Designing a minibinder against a bacterial pectate lyase

This site on a bacterial pectate lyase poses a problem of mixed chemistry. Aromatic and aliphatic side chains, which favor burial, lie beside glutamates and an arginine, which need water or polar partners. A binder, here a three-helix protein of 64 residues, has to accommodate both. Every structure and outcome below is a computational prediction, not an assay result.

Target sequence: MKTVWCAQHDPVSYAPKGARAYALPSRSGNESVGIVTFLMTRSQTTEVKVAVRAAIAWYKKSTVKVANTAYVNRPSGNTNDSYNPIQIKAGSIMWYRFYDLNEDKGIFSDRTGSMFYSIMDIEAERRYGYEWGGNYGTKLFTYSDSVGY

Starting binder sequence: MSEEELRELSRDLRDWLRRQYPGAKVDDAEMEEIVDRYRREHGGQENFLVNLIALVVAMFLGRR

Structure prediction before any mutation:
């Protein structure tokens, strides 16, 4: 059973596809929140409930959420190319923007089009010009609780 | 899902995307074309509704 959805699909084939060189075919940590929250607004048929519950469970997995971690953009004007936006922060939970299609692993890319498993391995332009992580699951859980899921 | 129900879903989804994501560039004609094509190719399949919603949301939010 699929638990989350690809960030991009080809509108002709409906297969996962990259939107830009740095947005490879992947499972979405961000767009999936939008999908799940919209599904919560629909008639709660078995199909919808199964999909919503599976997605929430996926965001809760210890292999998916990154405990005690926050994504902190490099401050505007800072030129330190050794700055790591993925930082230890007690009590915070981070999710990656993109996950591998098959494994619960965050993935990164830059304008070379190659896939990497560490944000520090991509070119600085995309490392600091894009948000590769965020508190996506926390936002989902807040909404889920508010509507009684 | 009837054609009427699908049109209602399409309208609700467009309205919802615009309210929740004002920066998303939601195009009515493009949405209708995507939904119509998906129904023709995948109508009657298991999880049709969930998969259609996922496709549409990913396409429009992924463009941002």
């Amino acid at each position: 059973m699929k638990t989350v959805w690809c960030a991009q699909h080809d509108p002709v084939s409906y297969a996962p596809k990259g939107a830009r060189a740095y947005a490879l075919p992947s499972r979405s940590g961000n767009e999936s929140v939008g999908i799940v929250t919209f599904l919560m607004t629909r008639s709660q048929t078995t199909e919808v409930k199964v999909a919503v519950r599976a997605a929430i469970a996926w965001y809760k997995k210890s292999t998916v959420k990154v405990a005690n971690t926050a994504y902190v953009n490099r401050p505007s004007g800072n030129t330190n190319d050794s700055y790591n936006p993925i930082q230890i922060k007690a009590g915070s939970i981070m999710w990656y923007r993109f996950y591998d299609l098959n494994e619960d692993k965050g993935i990164f890319s830059d304008r070379t089009g190659s896939m990497f498993y560490s944000i520090m391995d991509i070119e600085a332009e995309r490392r600091y010009g894009y948000e590769w992580g965020g508190n996506y699951g926390t936002k989902l859980f807040t909404y889920s609780d508010s509507v009684g899921y | 899902m009837s054609e009427e129900e699908l049109r209602e879903l399409s309208r609700d989804l467009r309205d919802w995307l615009r309210r929740q994501y004002p920066g998303a560039k939601v195009d009515d004609a493009e949405m209708e074309e995507i939904v119509d094509r998906y129904r023709r190719e995948h109508g009657g399949q298991e999880n049709f509704l969930v998969n259609l919603i996922a496709l549409v949301v990913a396409m429009f939010l992924g463009r941002r």

Mutations are always in the binder. Each design is built on and compared with the best so far, called the reference.

We begin with Glu8Gln/Ile53Val. Glu8, in helix 1, has no steady target contact, while Ile53, in helix 3, rests on target Phe38 and Leu39. Predicted binding improves, and this design becomes the reference. Val53 keeps both partners, the pose shifts, and binder Asp12 reaches target Phe38. The smaller side chain may let the helices settle better, but Gln8, though still out of contact, could also contribute.

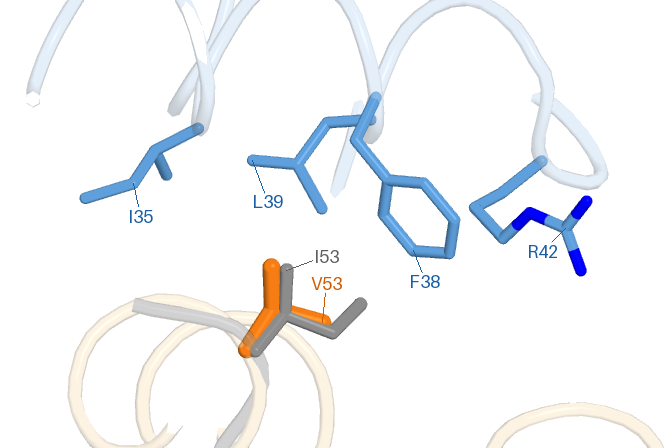
Ile53Val near target Phe38 and Leu39, with the old side chain gray, the new one orange and target residues blue. Only one of the repeated predictions is pictured each time, with dashes for its possible hydrogen bonds; some don't hold up in repeat predictions, and the text doesn't count them.

Trp16Tyr/Val53Ile restores the isoleucine and replaces a helix 1 tryptophan lying against target Thr37, Phe38 and Thr41. The computed consequence for complex formation is negligible, so the reference stays. Tyr16 hydrogen-bonds to the backbone of target Gly34, while Ile53 touches only target Phe38. Small gains and losses may cancel.

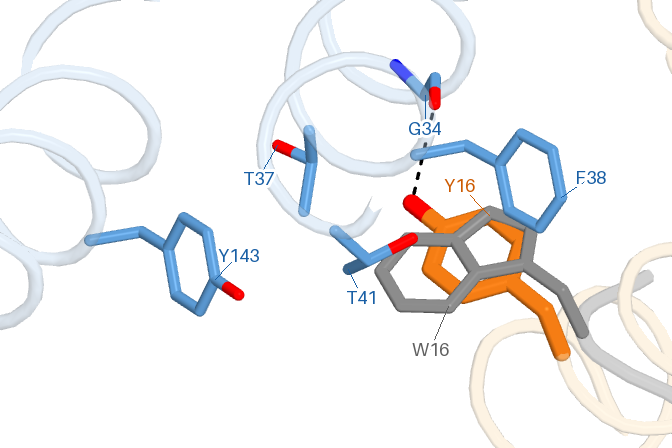
Trp16Tyr near target Gly34, Thr37, Phe38 and Thr41.

Arg37Leu replaces a helix 2 residue that only grazes target Val12. The binder is predicted to hold the target about as firmly, and Arg37 stays. Leu37 meets target Tyr14, but this peripheral contact apparently adds little.

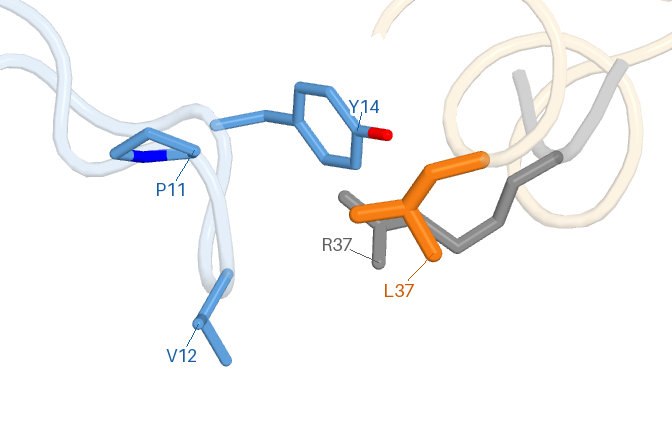
Arg37Leu near target Pro11, Val12 and Tyr14.

Glu41Tyr/Arg64Trp changes a helix 2 glutamate without a steady partner and the terminal arginine, which brushes target Gln8. Predicted affinity falls, and both mutations are dropped. Tyr41 finds no steady partner either, and Trp64 only skims target Tyr130. The pose shifts, separating binder Asp12 from target Phe38 and binder Tyr21 from target Gly34. The new rings seem to bury too little to compensate.

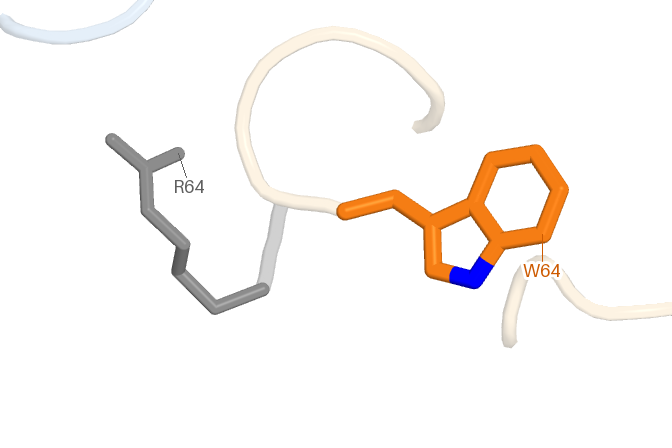
Arg64Trp, with the old binder laid onto the new pose and no target residue close enough to draw.

Leu9Phe/Leu13Met alters two helix 1 leucines that lean on target Phe38. Modelled binding worsens, and the leucines stay. Both replacements still touch that ring, and Phe9 adds target Arg42. However, the pose moves, and although helix 3 gains contacts, binder Asp12, Trp16 and Tyr21 each lose one. Reshaping this patch may disturb the seating of helix 1.

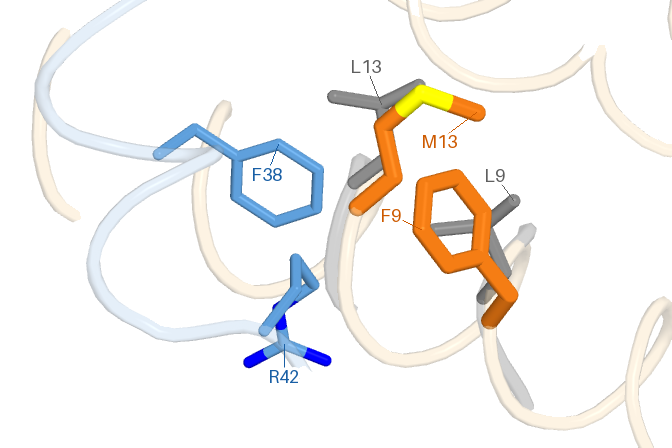
Leu9Phe/Leu13Met near target Phe38 and Arg42.

Phe48Arg/Ala54Met acts on helix 3, where Phe48 makes a backbone hydrogen bond to target Glu47 and Ala54 sits against target Trp5 and Ile35. The predicted consequence is a large loss of binding, and the pair is discarded. Arg48 hardly reaches the glutamate despite its opposite charge, and binder Asn47 loses that partner too. Met54 extends to target Cys6 in a shifted pose. The lost hydrogen bond, crowding at position 54, or both could be responsible.

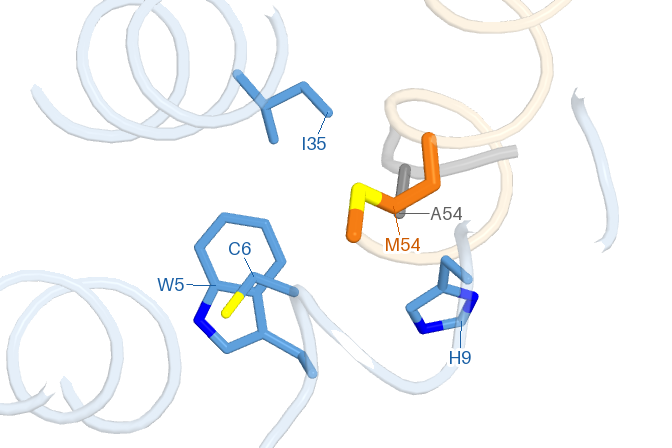
Ala54Met near target Trp5, Cys6, His9 and Ile35.

Ala24Ile enlarges a loop residue with no steady target contact. The binder is predicted to hold the target more firmly, making this the new reference. Ile24 also stays clear of the target, while the pose shifts and binder Tyr21 leaves target Gly34. The contacts do not explain the gain, though better packing within the binder is one possibility.

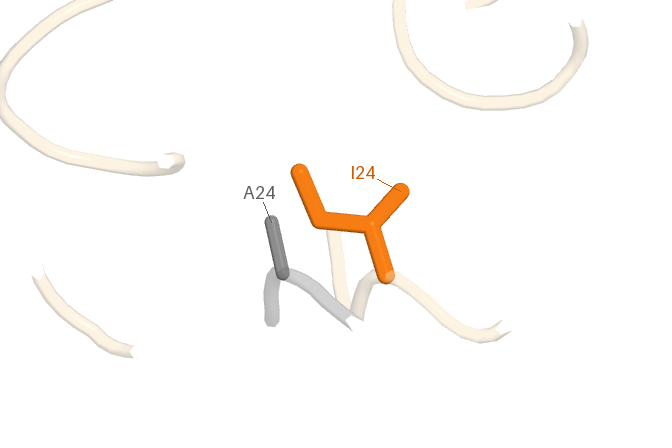
Ala24Ile, with no target residue close enough to draw.

Val35Met changes a helix 2 residue that also lacks a steady target partner. Computed affinity is essentially unchanged, and Val35 stays. Met35 makes no lasting contact either, so the interface probably feels little difference.

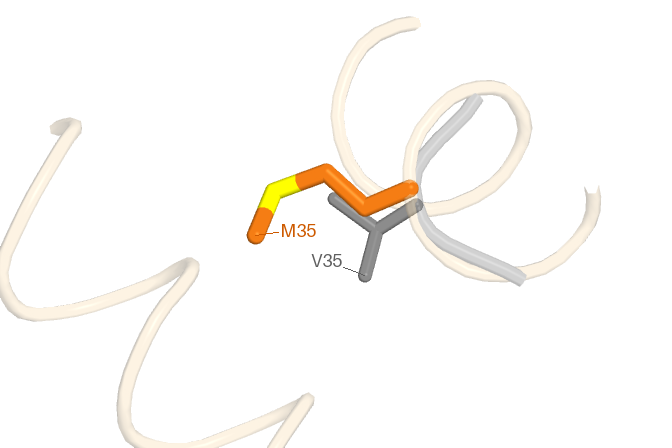
Val35Met, with no target residue close enough to draw.

Next comes Asp12Met/Met59Tyr. Asp12, in helix 1, touches target Phe38 and forms a salt bridge with target Arg42, while Met59, in helix 3, lies on target Pro11. Predicted binding weakens, and neither mutation is kept. Tyr59 preserves the proline contact, whereas Met12 touches only the arginine and cannot pair with its charge. The missing salt bridge is a plausible cause, although the mutations are not tested separately.

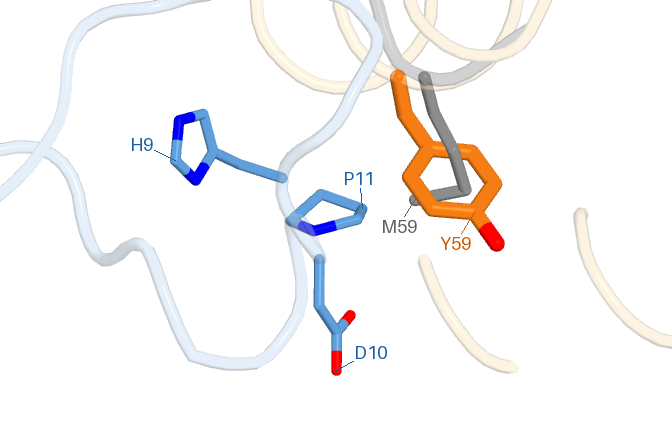
Met59Tyr near target His9, Asp10 and Pro11.

Gly62Ser adds a small polar side chain at the end of helix 3, where glycine grazes target Gln8 and Glu31. The modelled effect on complex formation is negligible, and the reference stands. Ser62 merely brushes the glutamate, probably too lightly to matter.

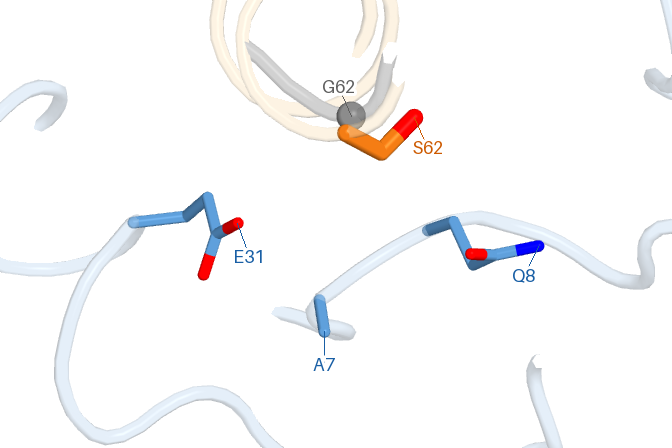
Gly62Ser near target Ala7, Gln8 and Glu31.

Val53Leu lengthens the side chain resting on target Phe38 and Leu39. The binder is predicted to hold the target far less firmly, so Val53 stays. Leu53 adds target Ile35, but the pose shifts. Binder Asn47 and Leu49 gain contacts, while Val50 loses its packing and backbone hydrogen bond with target Glu47, and Trp16 leaves target Thr37. Isoleucine, of equal size, was tolerated here alongside Trp16Tyr, so shape is the likely problem: leucine branches farther from the backbone.

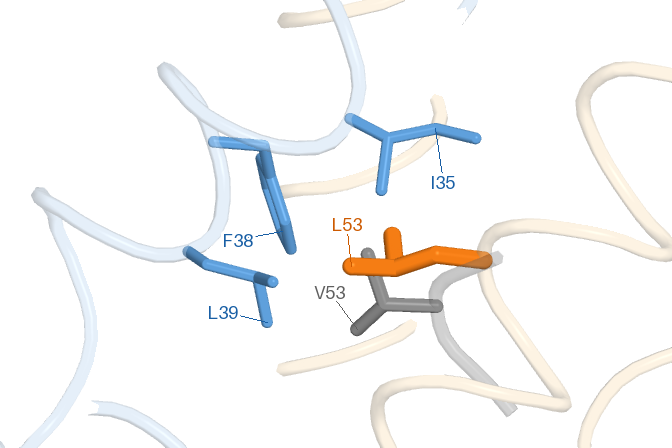
Val53Leu near target Ile35, Phe38 and Leu39.

Leu49Phe/Gly62Ser revisits the marginal glycine and replaces a leucine, early in helix 3, whose only steady contact is a backbone hydrogen bond to target Glu47. Predicted affinity rises, and this design becomes the reference. Phe49 keeps the bond and lays its ring against target Leu39, Arg42 and Val48, although binder Asp12 loses target Phe38. Ser62 remains marginal and made no difference alone, so the added nonpolar packing of Phe49 probably explains the gain.

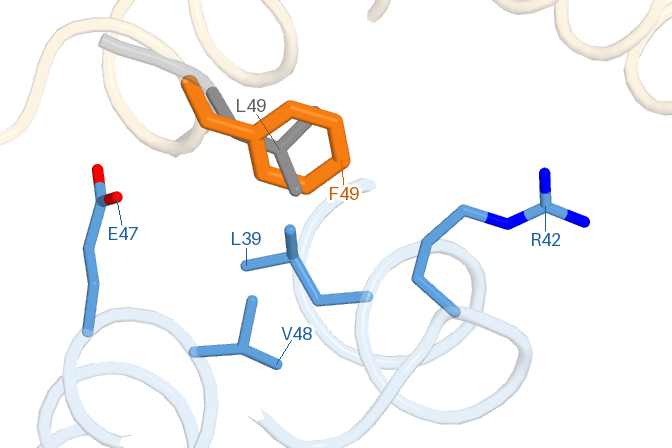
Leu49Phe near target Leu39, Arg42, Glu47 and Val48.

Trp16Tyr now appears alone, replacing a ring that covers target Gly34, Thr37 and Phe38. Predicted binding holds steady, and Trp16 is retained. Tyr16 packs against the last two and hydrogen-bonds to the backbone of target Gly34 and Phe38. These polar contacts may simply offset the smaller ring.

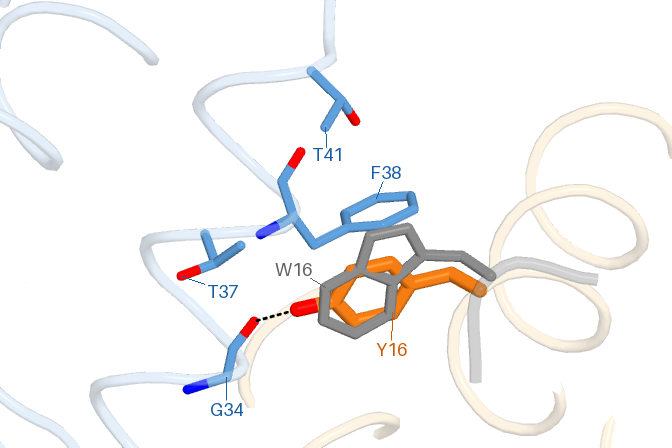
Trp16Tyr near target Gly34, Thr37, Phe38 and Thr41.

Ala54Val/Met59Trp enlarges the helix 3 residues facing target Trp5 and Ile35, and target Pro11, respectively. Complex formation is predicted to be about as favorable, so the reference stays. Val54 keeps only target Trp5, Trp59 has no steady partner, and binder Trp16 loses target Thr37. Valine seems to fit at position 54, and the proline contact looks dispensable.

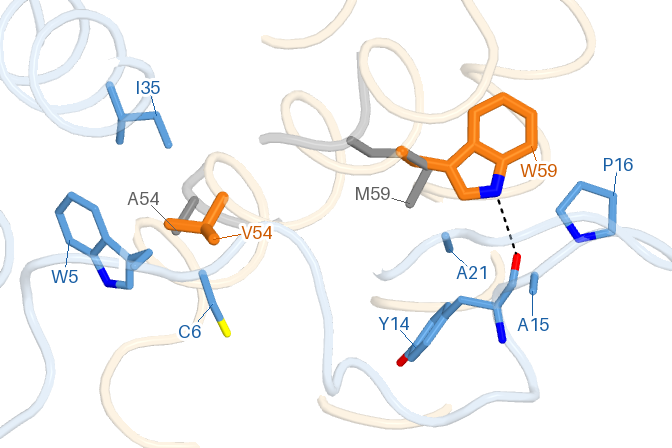
Ala54Val/Met59Trp near target Trp5, Cys6, Tyr14 and Ile35.

Val53Phe puts an aromatic ring where valine meets target Phe38 and Leu39. The binder is expected to hold the target far less firmly, and the mutation is rejected. No reliable bound arrangement emerges, so new contacts cannot be assigned. Given the leucine result, the ring probably overfills a tight space.

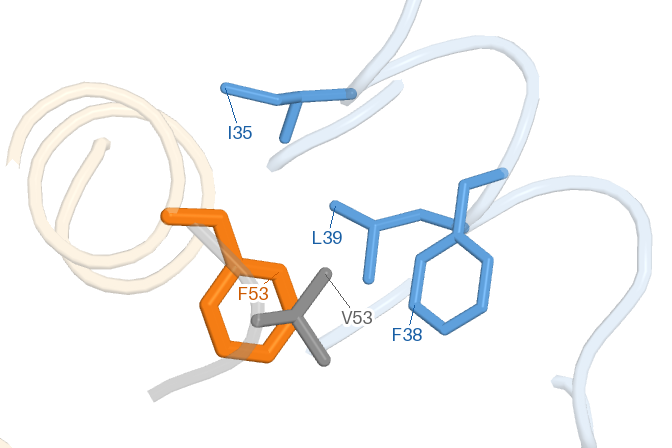
Val53Phe near target Ile35, Phe38 and Leu39.

Val50Ala trims a helix 3 residue nestled among target Trp5, Leu39, Glu47, Val48 and Ala51, with a backbone hydrogen bond to the glutamate. Predicted affinity drops sharply, and Val50 stays. Ala50 retains only target Trp5, and binder Trp16, Asn47 and Phe49 also lose contacts. Valine's methyl groups probably fill a hollow and steady the neighboring backbone.

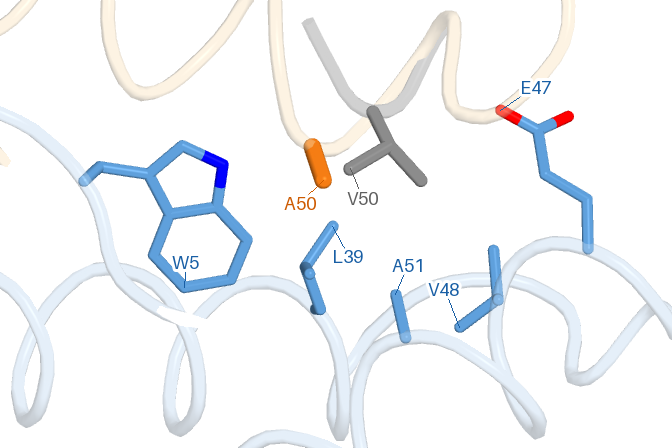
Val50Ala near target Trp5, Leu39, Glu47, Val48 and Ala51.

Leu13Phe/Ala54Ile adds bulk opposite target Phe38 in the first case and target Trp5 and Ile35 in the second. Modelled binding becomes much worse, and both are dropped. Phe13 keeps its partner, but Ile54 only grazes target His9 and Ile35. In the shifted pose, binder Leu9 and Trp16 lose contacts, and binder Arg64 pairs with target Glu31 but nears the like charge of target Arg97. Either enlargement could be prying the surfaces apart.

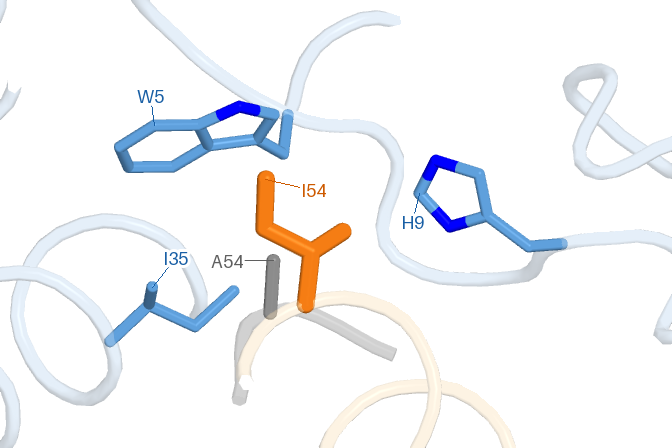
Ala54Ile near target Trp5, His9 and Ile35.

Leu13Asp/Ala58Val places a charge where leucine meets target Phe38, and enlarges a helix 3 alanine that lightly touches target Cys6, Ala7, His9, Glu31 and Ile35. The computed consequence is a large loss of binding, so the reference stands. The model cannot place this binder with confidence. Burying a carboxylate is costly, and valine may crowd its surroundings, but the two effects cannot be separated.

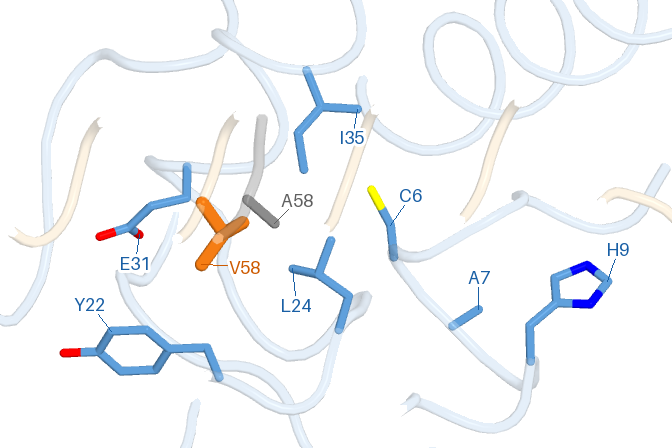
Ala58Val near target Cys6, Ala7, His9, Glu31 and Ile35.

The best design overall carries Glu8Gln/Ala24Ile/Leu49Phe/Ile53Val/Gly62Ser. It is predicted to bind far better than the starting binder, with a confidently modelled interface.

Final binder sequence: MSEEELRQLSRDLRDWLRRQYPGIKVDDAEMEEIVDRYRREHGGQENFFVNLVALVVAMFLSRR

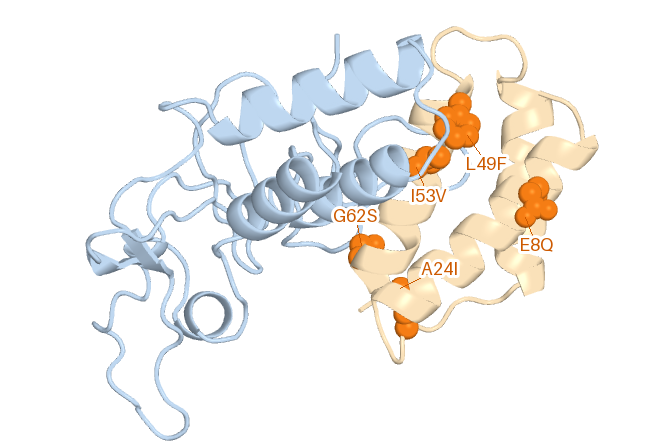
The final complex, with the target pale blue, the binder pale orange and side chains that differ from the start as orange spheres.

For this target, the predictions favor a closely fitted nonpolar face on binder helix 3. Position 50 suits valine, filling the space by target Trp5, Leu39 and Val48, and position 49 suits an aromatic ring beside target Leu39 and Arg42. The backbone of binder residues 48 to 50 should stay hydrogen-bonded to target Glu47. Position 53 prefers a compact beta-branched residue against target Phe38, while position 54 accepts alanine or valine.

On helix 1, the predictions favor keeping leucines at 9 and 13 and tryptophan or tyrosine at 16 around target Phe38, with Asp12 paired to target Arg42. Away from the interface, isoleucine is favored at 24.

The predictions argue against leucine or phenylalanine at 53 and alanine at 50. Less certainly, because these mutations came in pairs, they discourage methionine or isoleucine at 54, arginine at 48, charge at 13, extra bulk at 58 and large rings at the periphery that find nothing to cover.